# Substitutions in a nanobody designed against acylphosphatase

The target is acylphosphatase from Actinomycetes.

Target sequence: MIDVIRRRALVSGVVQGVGFRFSTEGEADRIGVAGFVRNLPDGRVEVEVEGEPHDIEKLLTWLRDGGPSSARVDSVEIDEQDPTGASDFETR

Starting nanobody (VHH), numbered sequentially along the chain: QVQLQESGGGLVQAGGSLRLSCAASAALSDINVIGWYRQAPGKERAAAAAAWLDGSTFAADSVKGRFTISRDNAKNTVYLQMNSLKPEDTAVYYCAAENASDPGKDYWGQGTQVTVSS

The predicted pose of the binder on its target:
Amino acid sequence: MIDVIRRRALVSGVVQGVGFRFSTEGEADRIGVAGFVRNLPDGRVEVEVEGEPHDIEKLLTWLRDGGPSSARVDSVEIDEQDPTGASDFETR
Amino acid sequence: QVQLQESGGGLVQAGGSLRLSCAASAALSDINVIGWYRQAPGKERAAAAAAWLDGSTFAADSVKGRFTISRDNAKNTVYLQMNSLKPEDTAVYYCAAENASDPGKDYWGQGTQVTVSS
């Protein structure tokens, strides 16, 4: 029985240079999920989150709803990932 | 382009306070967000606090209520007031800045050590 899942979100829009990574770490801490957030060279933000399905959906919903008010989220592309056993959420 | 210099780190007893400073070489009005990450021994770097141009702020849950971030635009300096310090706050604290006109480019200080003894 496995209650832990991992998802990868690729966030497009005006999402770099606006404190997206700070905000995502704050939301991940509030919800209690592990993973990471980083800027990609193509202008997107990559978020991987790992935890219980209900908590993961809270984080993904926050991204889809636009993330921080300083950003403009145009799209969120989500893929499944194998859990890694992450215990912390980090900024890369 | 943007240079950041931290100061104010040091050794302090648990329950004590420190104020970190981050001086920027550009006007703070040109910096969309500036804040602090910290890296504890053996841990990955994690966000601690940040301040946006519009006055909104972020603080990690682990430091909320204890750490306060502020901007002094006249001095081009951001401060992190750290109160009620705990040994788990021991880390290298890095100032970092982001600018939307320069996406994908982060500006980082060299770090300042904060050590909280029990």

All structures and effects on binding described here are computed predictions, not measurements.

## 1. p.Asn32Phe

With p.Asn32Phe in CDR1, the mutant ranks about level with the starting design, which remains the running best. The binder's Asn32 only grazes target Gly17, whereas phenylalanine lies against target Val18 and Ser70. The aromatic ring finds additional surface to cover, but this brings no evident advantage.

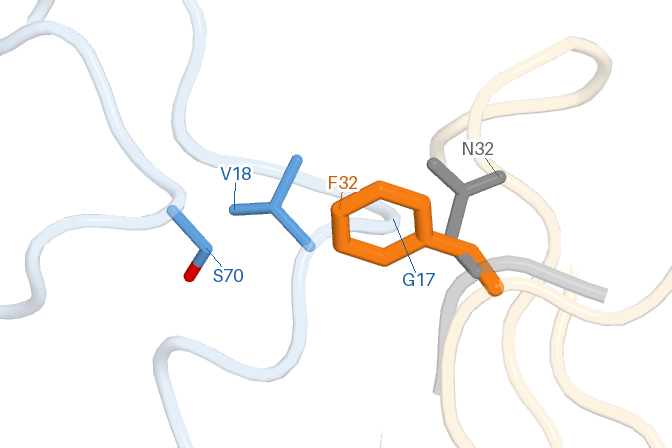
Close-up of p.Asn32Phe, with the old side chain in gray, the new one in orange, and target Gly17, Val18 and Ser70 in blue. These views use one predicted model apiece and draw its polar contacts as dashes; the text counts only contacts that most of the models share.

## 2. p.Gly35Thr and p.Ala100Val

Combining p.Gly35Thr in CDR1 with p.Ala100Val in CDR3 gives a predicted loss, and neither is kept. Gly35 scarcely reaches target Phe22, while Ala100 makes a backbone-to-backbone hydrogen bond with target Gly17. The mutant adopts a different pose, in which Thr35 contacts Gly17 and hydrogen-bonds to its backbone, and Val100 has no stable partner. Either of the larger, β-branched side chains could be responsible for the shift.

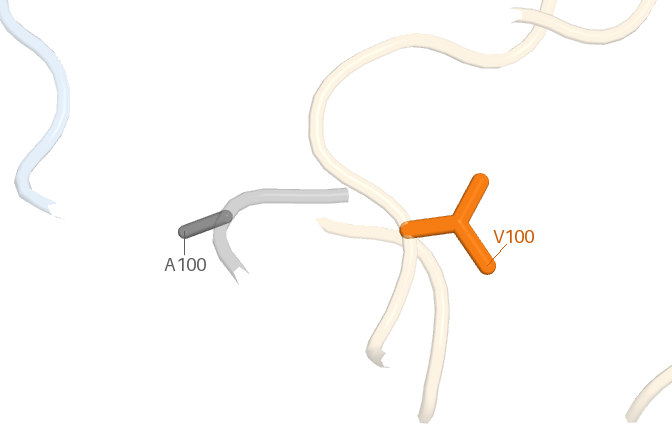
The p.Ala100Val site, with the old binder superposed on the new pose and no target residue near enough to draw.

## 3. p.Gly104Pro

The CDR3 substitution p.Gly104Pro leaves the ranking essentially unchanged and is not adopted. The backbone of Gly104 hydrogen-bonds to target Gln16; proline, which has no amide hydrogen, rests against that residue instead. The binder's Ala100 loses its hydrogen bond to the backbone of target Gly17 while its Asn32 gains one, so the changes may offset each other.

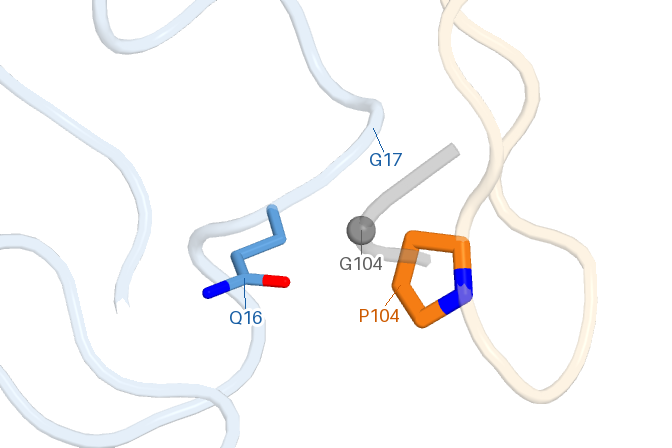
The p.Gly104Pro site beside target Gln16 and Gly17, with the old binder superposed on the new pose.

## 4. p.Asn32Glu and p.Phe58Met

The mutant carrying p.Asn32Glu in CDR1 and p.Phe58Met in CDR2 is predicted to bind more tightly and becomes the running best. Glu32 lies against target Val18, where asparagine only brushed target Gly17. The flexible Met58 preserves the contact with target Phe22 but gives up target Gly26. Elsewhere, the binder's Trp52 now meets target Ser23, and its Asp61 meets target Asp29. Because the substitutions arrive together, the gain cannot be assigned to either.

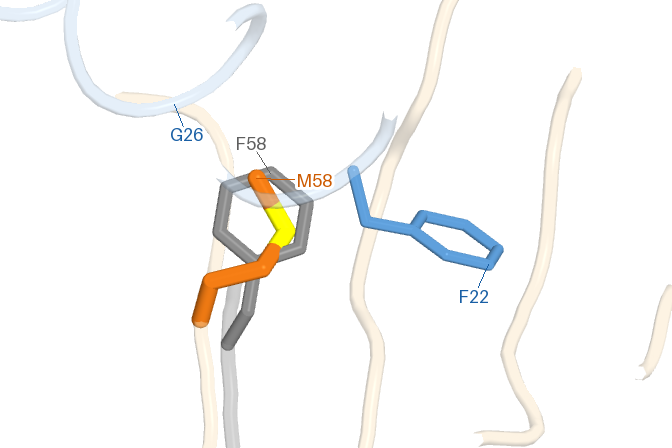
Close-up of p.Phe58Met with target Phe22 and Gly26.

## 5. p.Gly35Asp and p.Pro103Lys

Together, p.Gly35Asp in CDR1 and p.Pro103Lys in CDR3 rank far worse than the running best, and both are discarded. Beforehand, Gly35 sits at the fringe of target Phe22 and Pro103 rests on target Gln16. The mutant cannot be placed reliably on the target, so its contacts are unknown. A charge near the aromatic ring and the loss of proline's rigidity are both plausible causes.

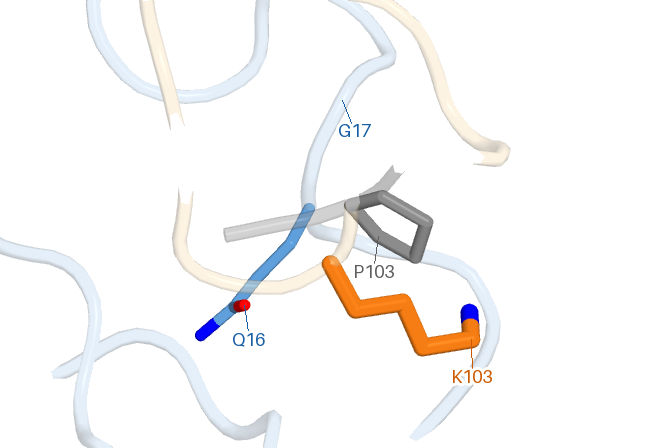
The p.Pro103Lys site near target Gln16 and Gly17, with the mutant superposed on the earlier design's pose.

## 6. p.Met58Leu and p.Asp106Glu

A large predicted loss follows p.Met58Leu in CDR2 with p.Asp106Glu in CDR3, so the running best stands. Locally, both changes look conservative: Leu58 keeps target Phe22 and adds target Ser23, while Glu106 retains the salt bridge to target Arg21 and also lies against it. However, the binder's Val33 and Trp52 both lose Phe22, and Trp52 loses Ser23. Branching at position 58 or extra length at 106 may disturb the surrounding fit.

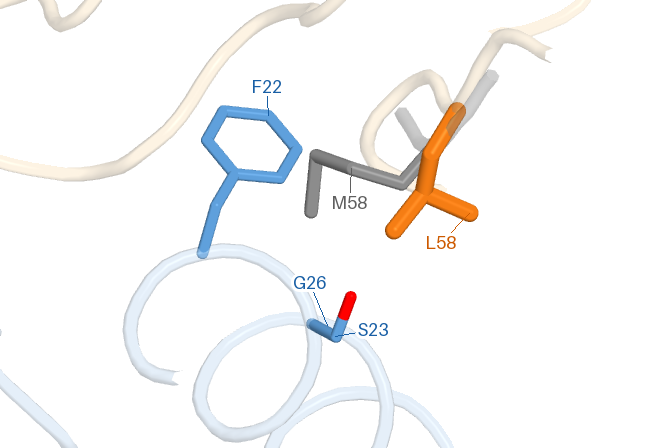
Close-up of p.Met58Leu with target Phe22, Ser23 and Gly26.

## 7. p.Ala50Leu

The CDR2 mutant p.Ala50Leu is expected to be a much weaker binder and is set aside. Leucine contacts target Phe22, as alanine does, but the binder's Trp52 parts from target Phe22 and Ser23, and its Ala47 no longer rests against target Glu25. A new contact between binder Val33 and target Val18 does not compensate. The larger side chain probably acts as a wedge in a space that alanine already fills.

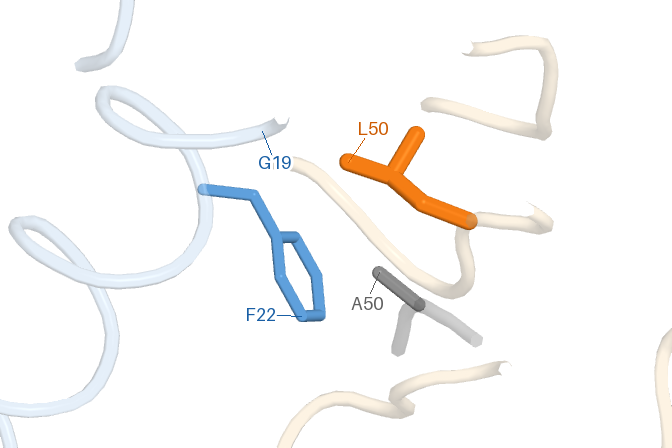
Close-up of p.Ala50Leu with target Gly19 and Phe22.

## 8. p.Gly35Asp

On its own, p.Gly35Asp in CDR1 comes out far behind in the prediction and is rejected. Like glycine, aspartate makes only marginal contact with target Phe22, yet the binder's Val33 and Trp52 both lose that ring. Val33 also takes over from binder Glu32 at target Val18. A carboxylate is probably costly to shield from water in this nonpolar region, and this substitution alone could account for the result of mutant 5.

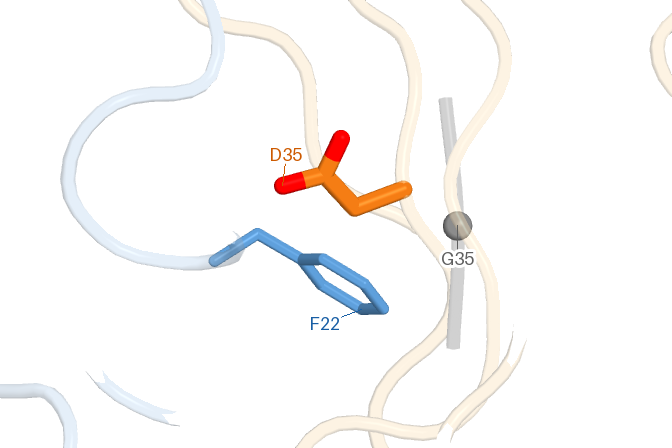
Close-up of p.Gly35Asp with target Phe22.

## 9. p.Asn99Gly

Introducing p.Asn99Gly into CDR3 makes the design rank worse, so Asn99 stays. Either residue merely skims target Gly17, and the differences appear elsewhere. The binder's Ala100 loses its backbone hydrogen bond to Gly17, its Met58 leaves target Phe22, and its Asp61 leaves target Asp29. Glycine may loosen the loop, which suggests that a residue with little direct contact can still help position others.

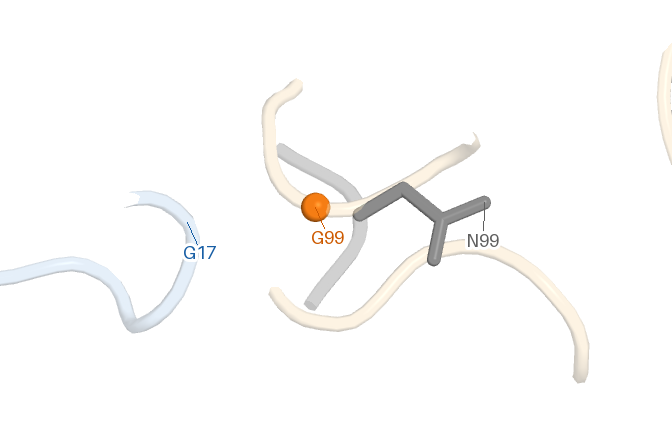
Close-up of p.Asn99Gly with target Gly17.

## 10. p.Val33Arg

With p.Val33Arg in CDR1, the nanobody is predicted to bind far more weakly, and the substitution is dropped. Val33 sits against target Gly19 and Phe22, whereas the mutant yields no dependable model of the complex. A long, charged side chain seems poorly suited to this close, largely nonpolar contact.

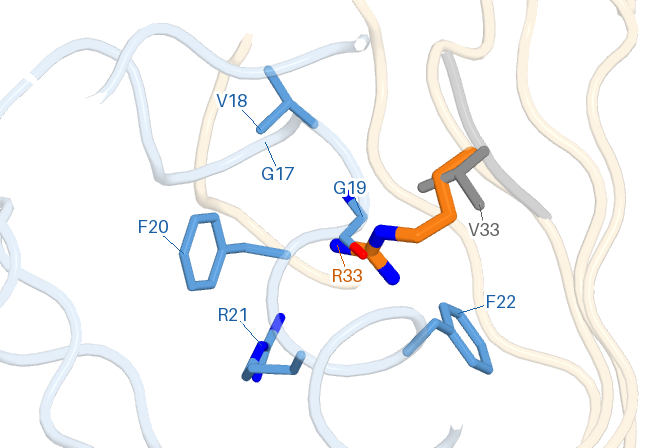
The p.Val33Arg site with target residues Gly17 through Phe22, with the mutant superposed on the earlier design's pose.

## 11. p.Gly35Ile

The CDR1 substitution p.Gly35Ile produces a large predicted loss and is not retained. Isoleucine makes the firm contact with target Phe22 that glycine lacks, but the binder's Val33 and Tyr37 lose the ring, and its Ala47 loses packing against target Glu25. Binder Glu32 gains target Gly17. Since polar, charged and hydrophobic replacements all occur in poorer mutants, position 35 probably has little room for a side chain.

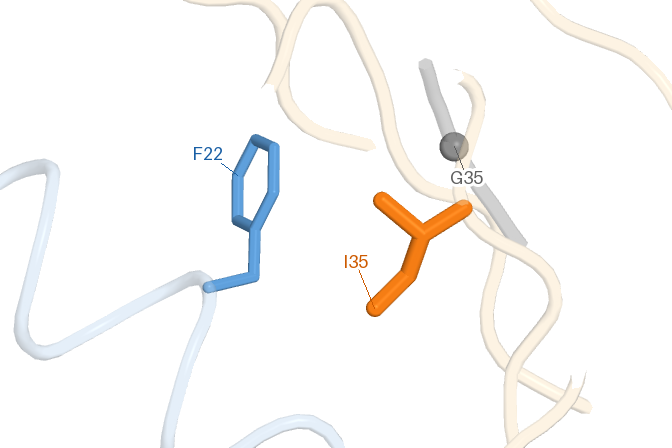
Close-up of p.Gly35Ile with target Phe22.

## 12. p.Val33Phe

The CDR1 mutant p.Val33Phe comes out ahead in the prediction and becomes the running best, carrying Glu32 and Met58 with it. Phenylalanine keeps valine's partners, target Gly19 and Phe22, and may cover them more fully with its broad, nonpolar ring. The binder's Met58 gains target Ser23 and Gly26. The improvement comes even though binder Trp52 loses Phe22 and Ser23, and binder Asp61 loses target Asp29.

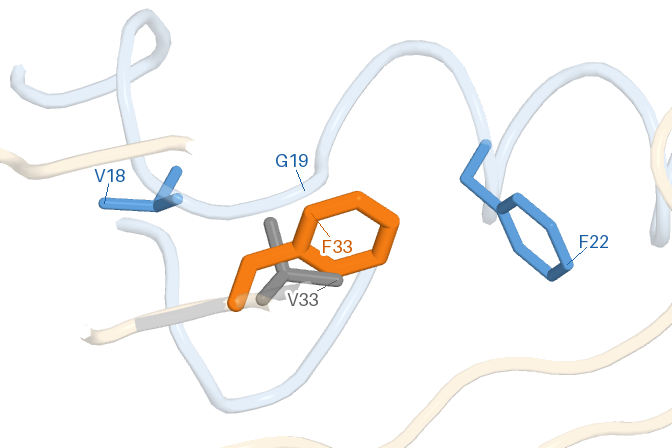
Close-up of p.Val33Phe with target Val18, Gly19 and Phe22.

## 13. p.Asp106Ile

Against the new running best, p.Asp106Ile in CDR3 ranks far worse and is discarded. Isoleucine still touches target Arg21 but cannot form aspartate's salt bridge. Backbone hydrogen bonds from binder Ala100 to target Gly17 and from binder Gly104 to target Gln16 also disappear, and binder Glu44 approaches the similarly charged target Asp88. The salt bridge probably helps anchor CDR3 in a way that nonpolar contact cannot.

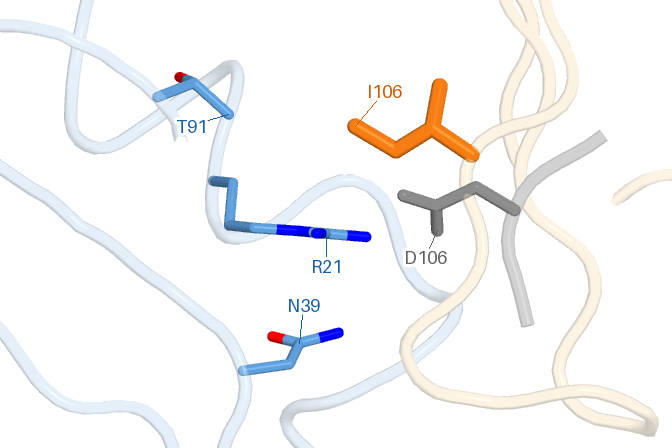
Close-up of p.Asp106Ile with target Arg21, Asn39 and Thr91.

## 14. p.Trp52Met

Predicted binding is little changed by p.Trp52Met in CDR2, so the running best keeps tryptophan. Trp52 lies against target Gly19 and hydrogen-bonds to target Ser70 and the backbone of target Val18; methionine simply rests on Val18. The binder's Glu32 moves from Val18 to target Gly17, which its Phe33 also reaches. Packing is lost between binder Ala47 and target Glu25 and between binder Met58 and target Ser23, while binder Glu44 nears target Asp88. Tryptophan's hydrogen bonds thus appear replaceable.

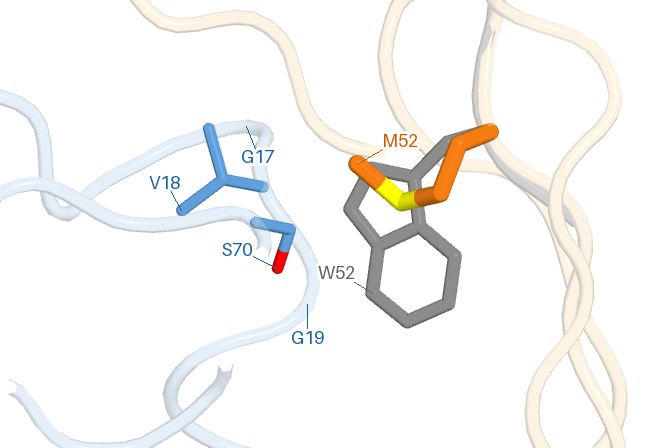
The p.Trp52Met site with target Gly17, Val18, Gly19 and Ser70, with the old binder superposed on the new pose.

## 15. p.Ala50Glu and p.Ala100Gly

Pairing p.Ala50Glu in CDR2 with p.Ala100Gly in CDR3 is expected to give a much weaker binder, and neither goes forward. In the running best, Ala50 touches target Phe22 and Ala100 shares a backbone hydrogen bond with target Gly17. No reliable binding arrangement emerges for the mutant. Crowding at position 50 would agree with mutant 7, although the added charge or a more flexible CDR3 may also contribute.

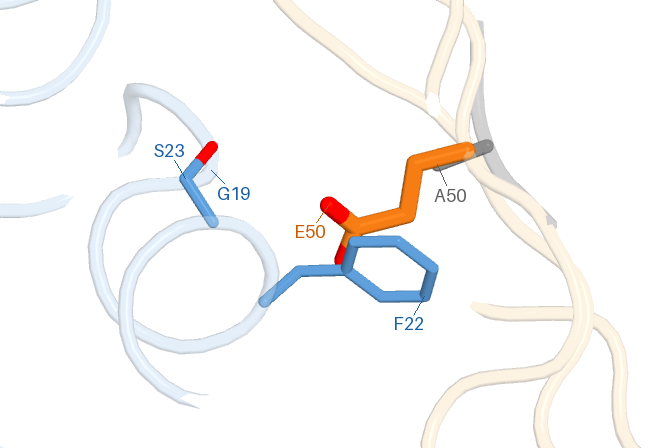
The p.Ala50Glu site near target Gly19, Phe22 and Ser23, with the mutant superposed on the earlier design's pose.

## 16. p.Phe33His and p.Trp52Tyr

The mutant with p.Phe33His in CDR1 and p.Trp52Tyr in CDR2 falls far behind in the prediction, leaving the running best unchanged. Phe33 and Trp52 together cover target Val18, Gly19, Phe22 and Ser70, but the mutant's placement is too uncertain to assign new contacts. Histidine's polarity may be unfavorable at position 33, as arginine's charge appears to be, though its effect cannot be separated from that of tyrosine.

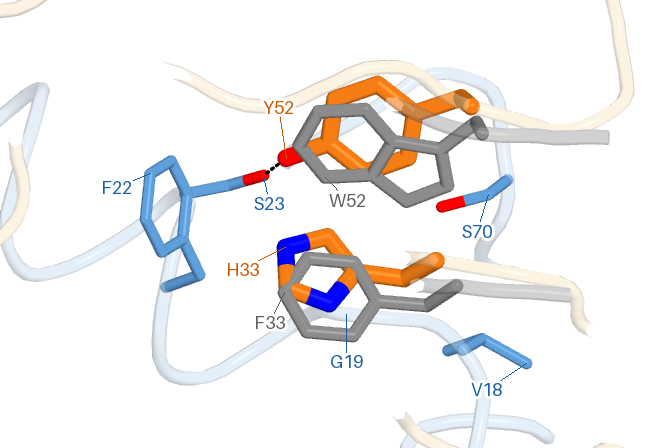
Close-up of p.Trp52Tyr and p.Phe33His with target Val18, Gly19, Phe22, Ser23 and Ser70.

## 17. p.Gly104Ser

The CDR3 substitution p.Gly104Ser ranks on a par with the running best and is not taken up. Glycine's backbone hydrogen bond to target Gln16 is lost, and serine makes no persistent contact in its place. As with proline in mutant 3, the result suggests that this bond contributes little.

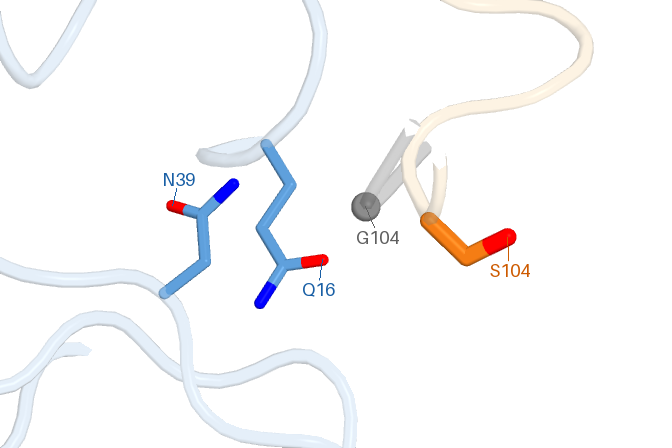
Close-up of p.Gly104Ser with target Gln16 and Asn39.

## 18. p.Trp52Leu

In CDR2, p.Trp52Leu brings a predicted gain and is incorporated into the running best. Leucine exchanges tryptophan's hydrogen bonds and its contact with target Gly19 for nonpolar packing against target Val18. The binder's Glu32 and Phe33 gain target Gly17, and the other shifts also mirror those of mutant 14. The contacts therefore do not explain why leucine outranks methionine; its branched, less flexible side chain may fit Val18 better.

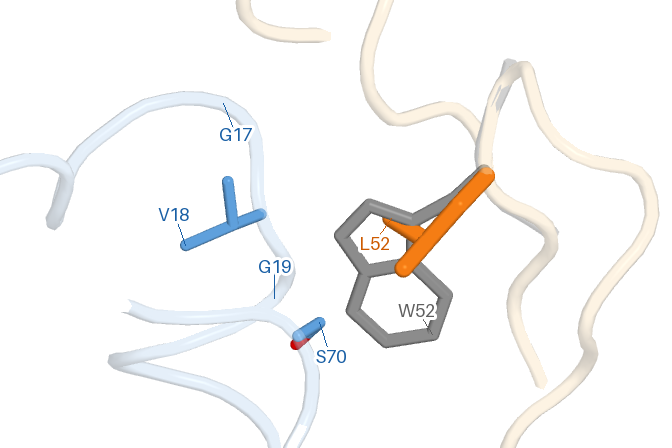
The p.Trp52Leu site with target Gly17, Val18, Gly19 and Ser70, with the old binder superposed on the new pose.

## The final design and what the predictions favor

The best design overall is mutant 18, which carries p.Asn32Glu, p.Val33Phe, p.Trp52Leu and p.Phe58Met and ranks far better than the starting nanobody.

Final sequence: QVQLQESGGGLVQAGGSLRLSCAASAALSDIEFIGWYRQAPGKERAAAAAALLDGSTMAADSVKGRFTISRDNAKNTVYLQMNSLKPEDTAVYYCAAENASDPGKDYWGQGTQVTVSS

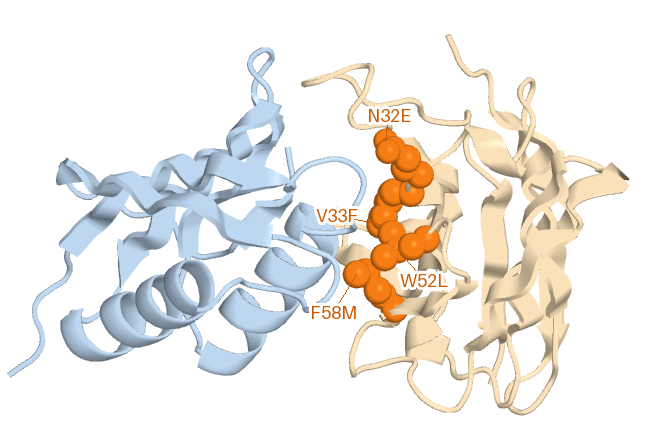
The whole final complex, with the target in pale blue, the binder in pale orange and the side chains that differ from the start as orange spheres.

The predictions favor a close-fitting, largely nonpolar surface around target Phe22 and the adjoining loop from Gly17 to Gly19. The binder's Phe33, Tyr37, Ala47, Ala50 and Met58 surround the ring, while its Leu52 covers target Val18. Among the residues tried, phenylalanine does best at position 33 and leucine at 52. The binder's Glu32 and Met58 are supported only as a pair.

Beside this patch, the models favor acidic partners for target Arg21, supplied by the binder's Glu98 and Asp106. Aspartate is the best-supported choice at 106, since even glutamate occurs in a much poorer double mutant. The roles of binder Glu98, Tyr37 and Ala47 rest on contacts alone, as none is substituted. Within CDR3, Asn99 is preferred to glycine, whereas position 104 tolerates proline or serine in the designs tested.

The predictions argue against enlarging the binder's Gly35 or Ala50, placing a charge at position 33, or removing the charge at 106. Around target Phe22, they favor an aromatic ring at position 33 with small residues at 35 and 50, which appear to leave the neighboring side chains room to reach the target.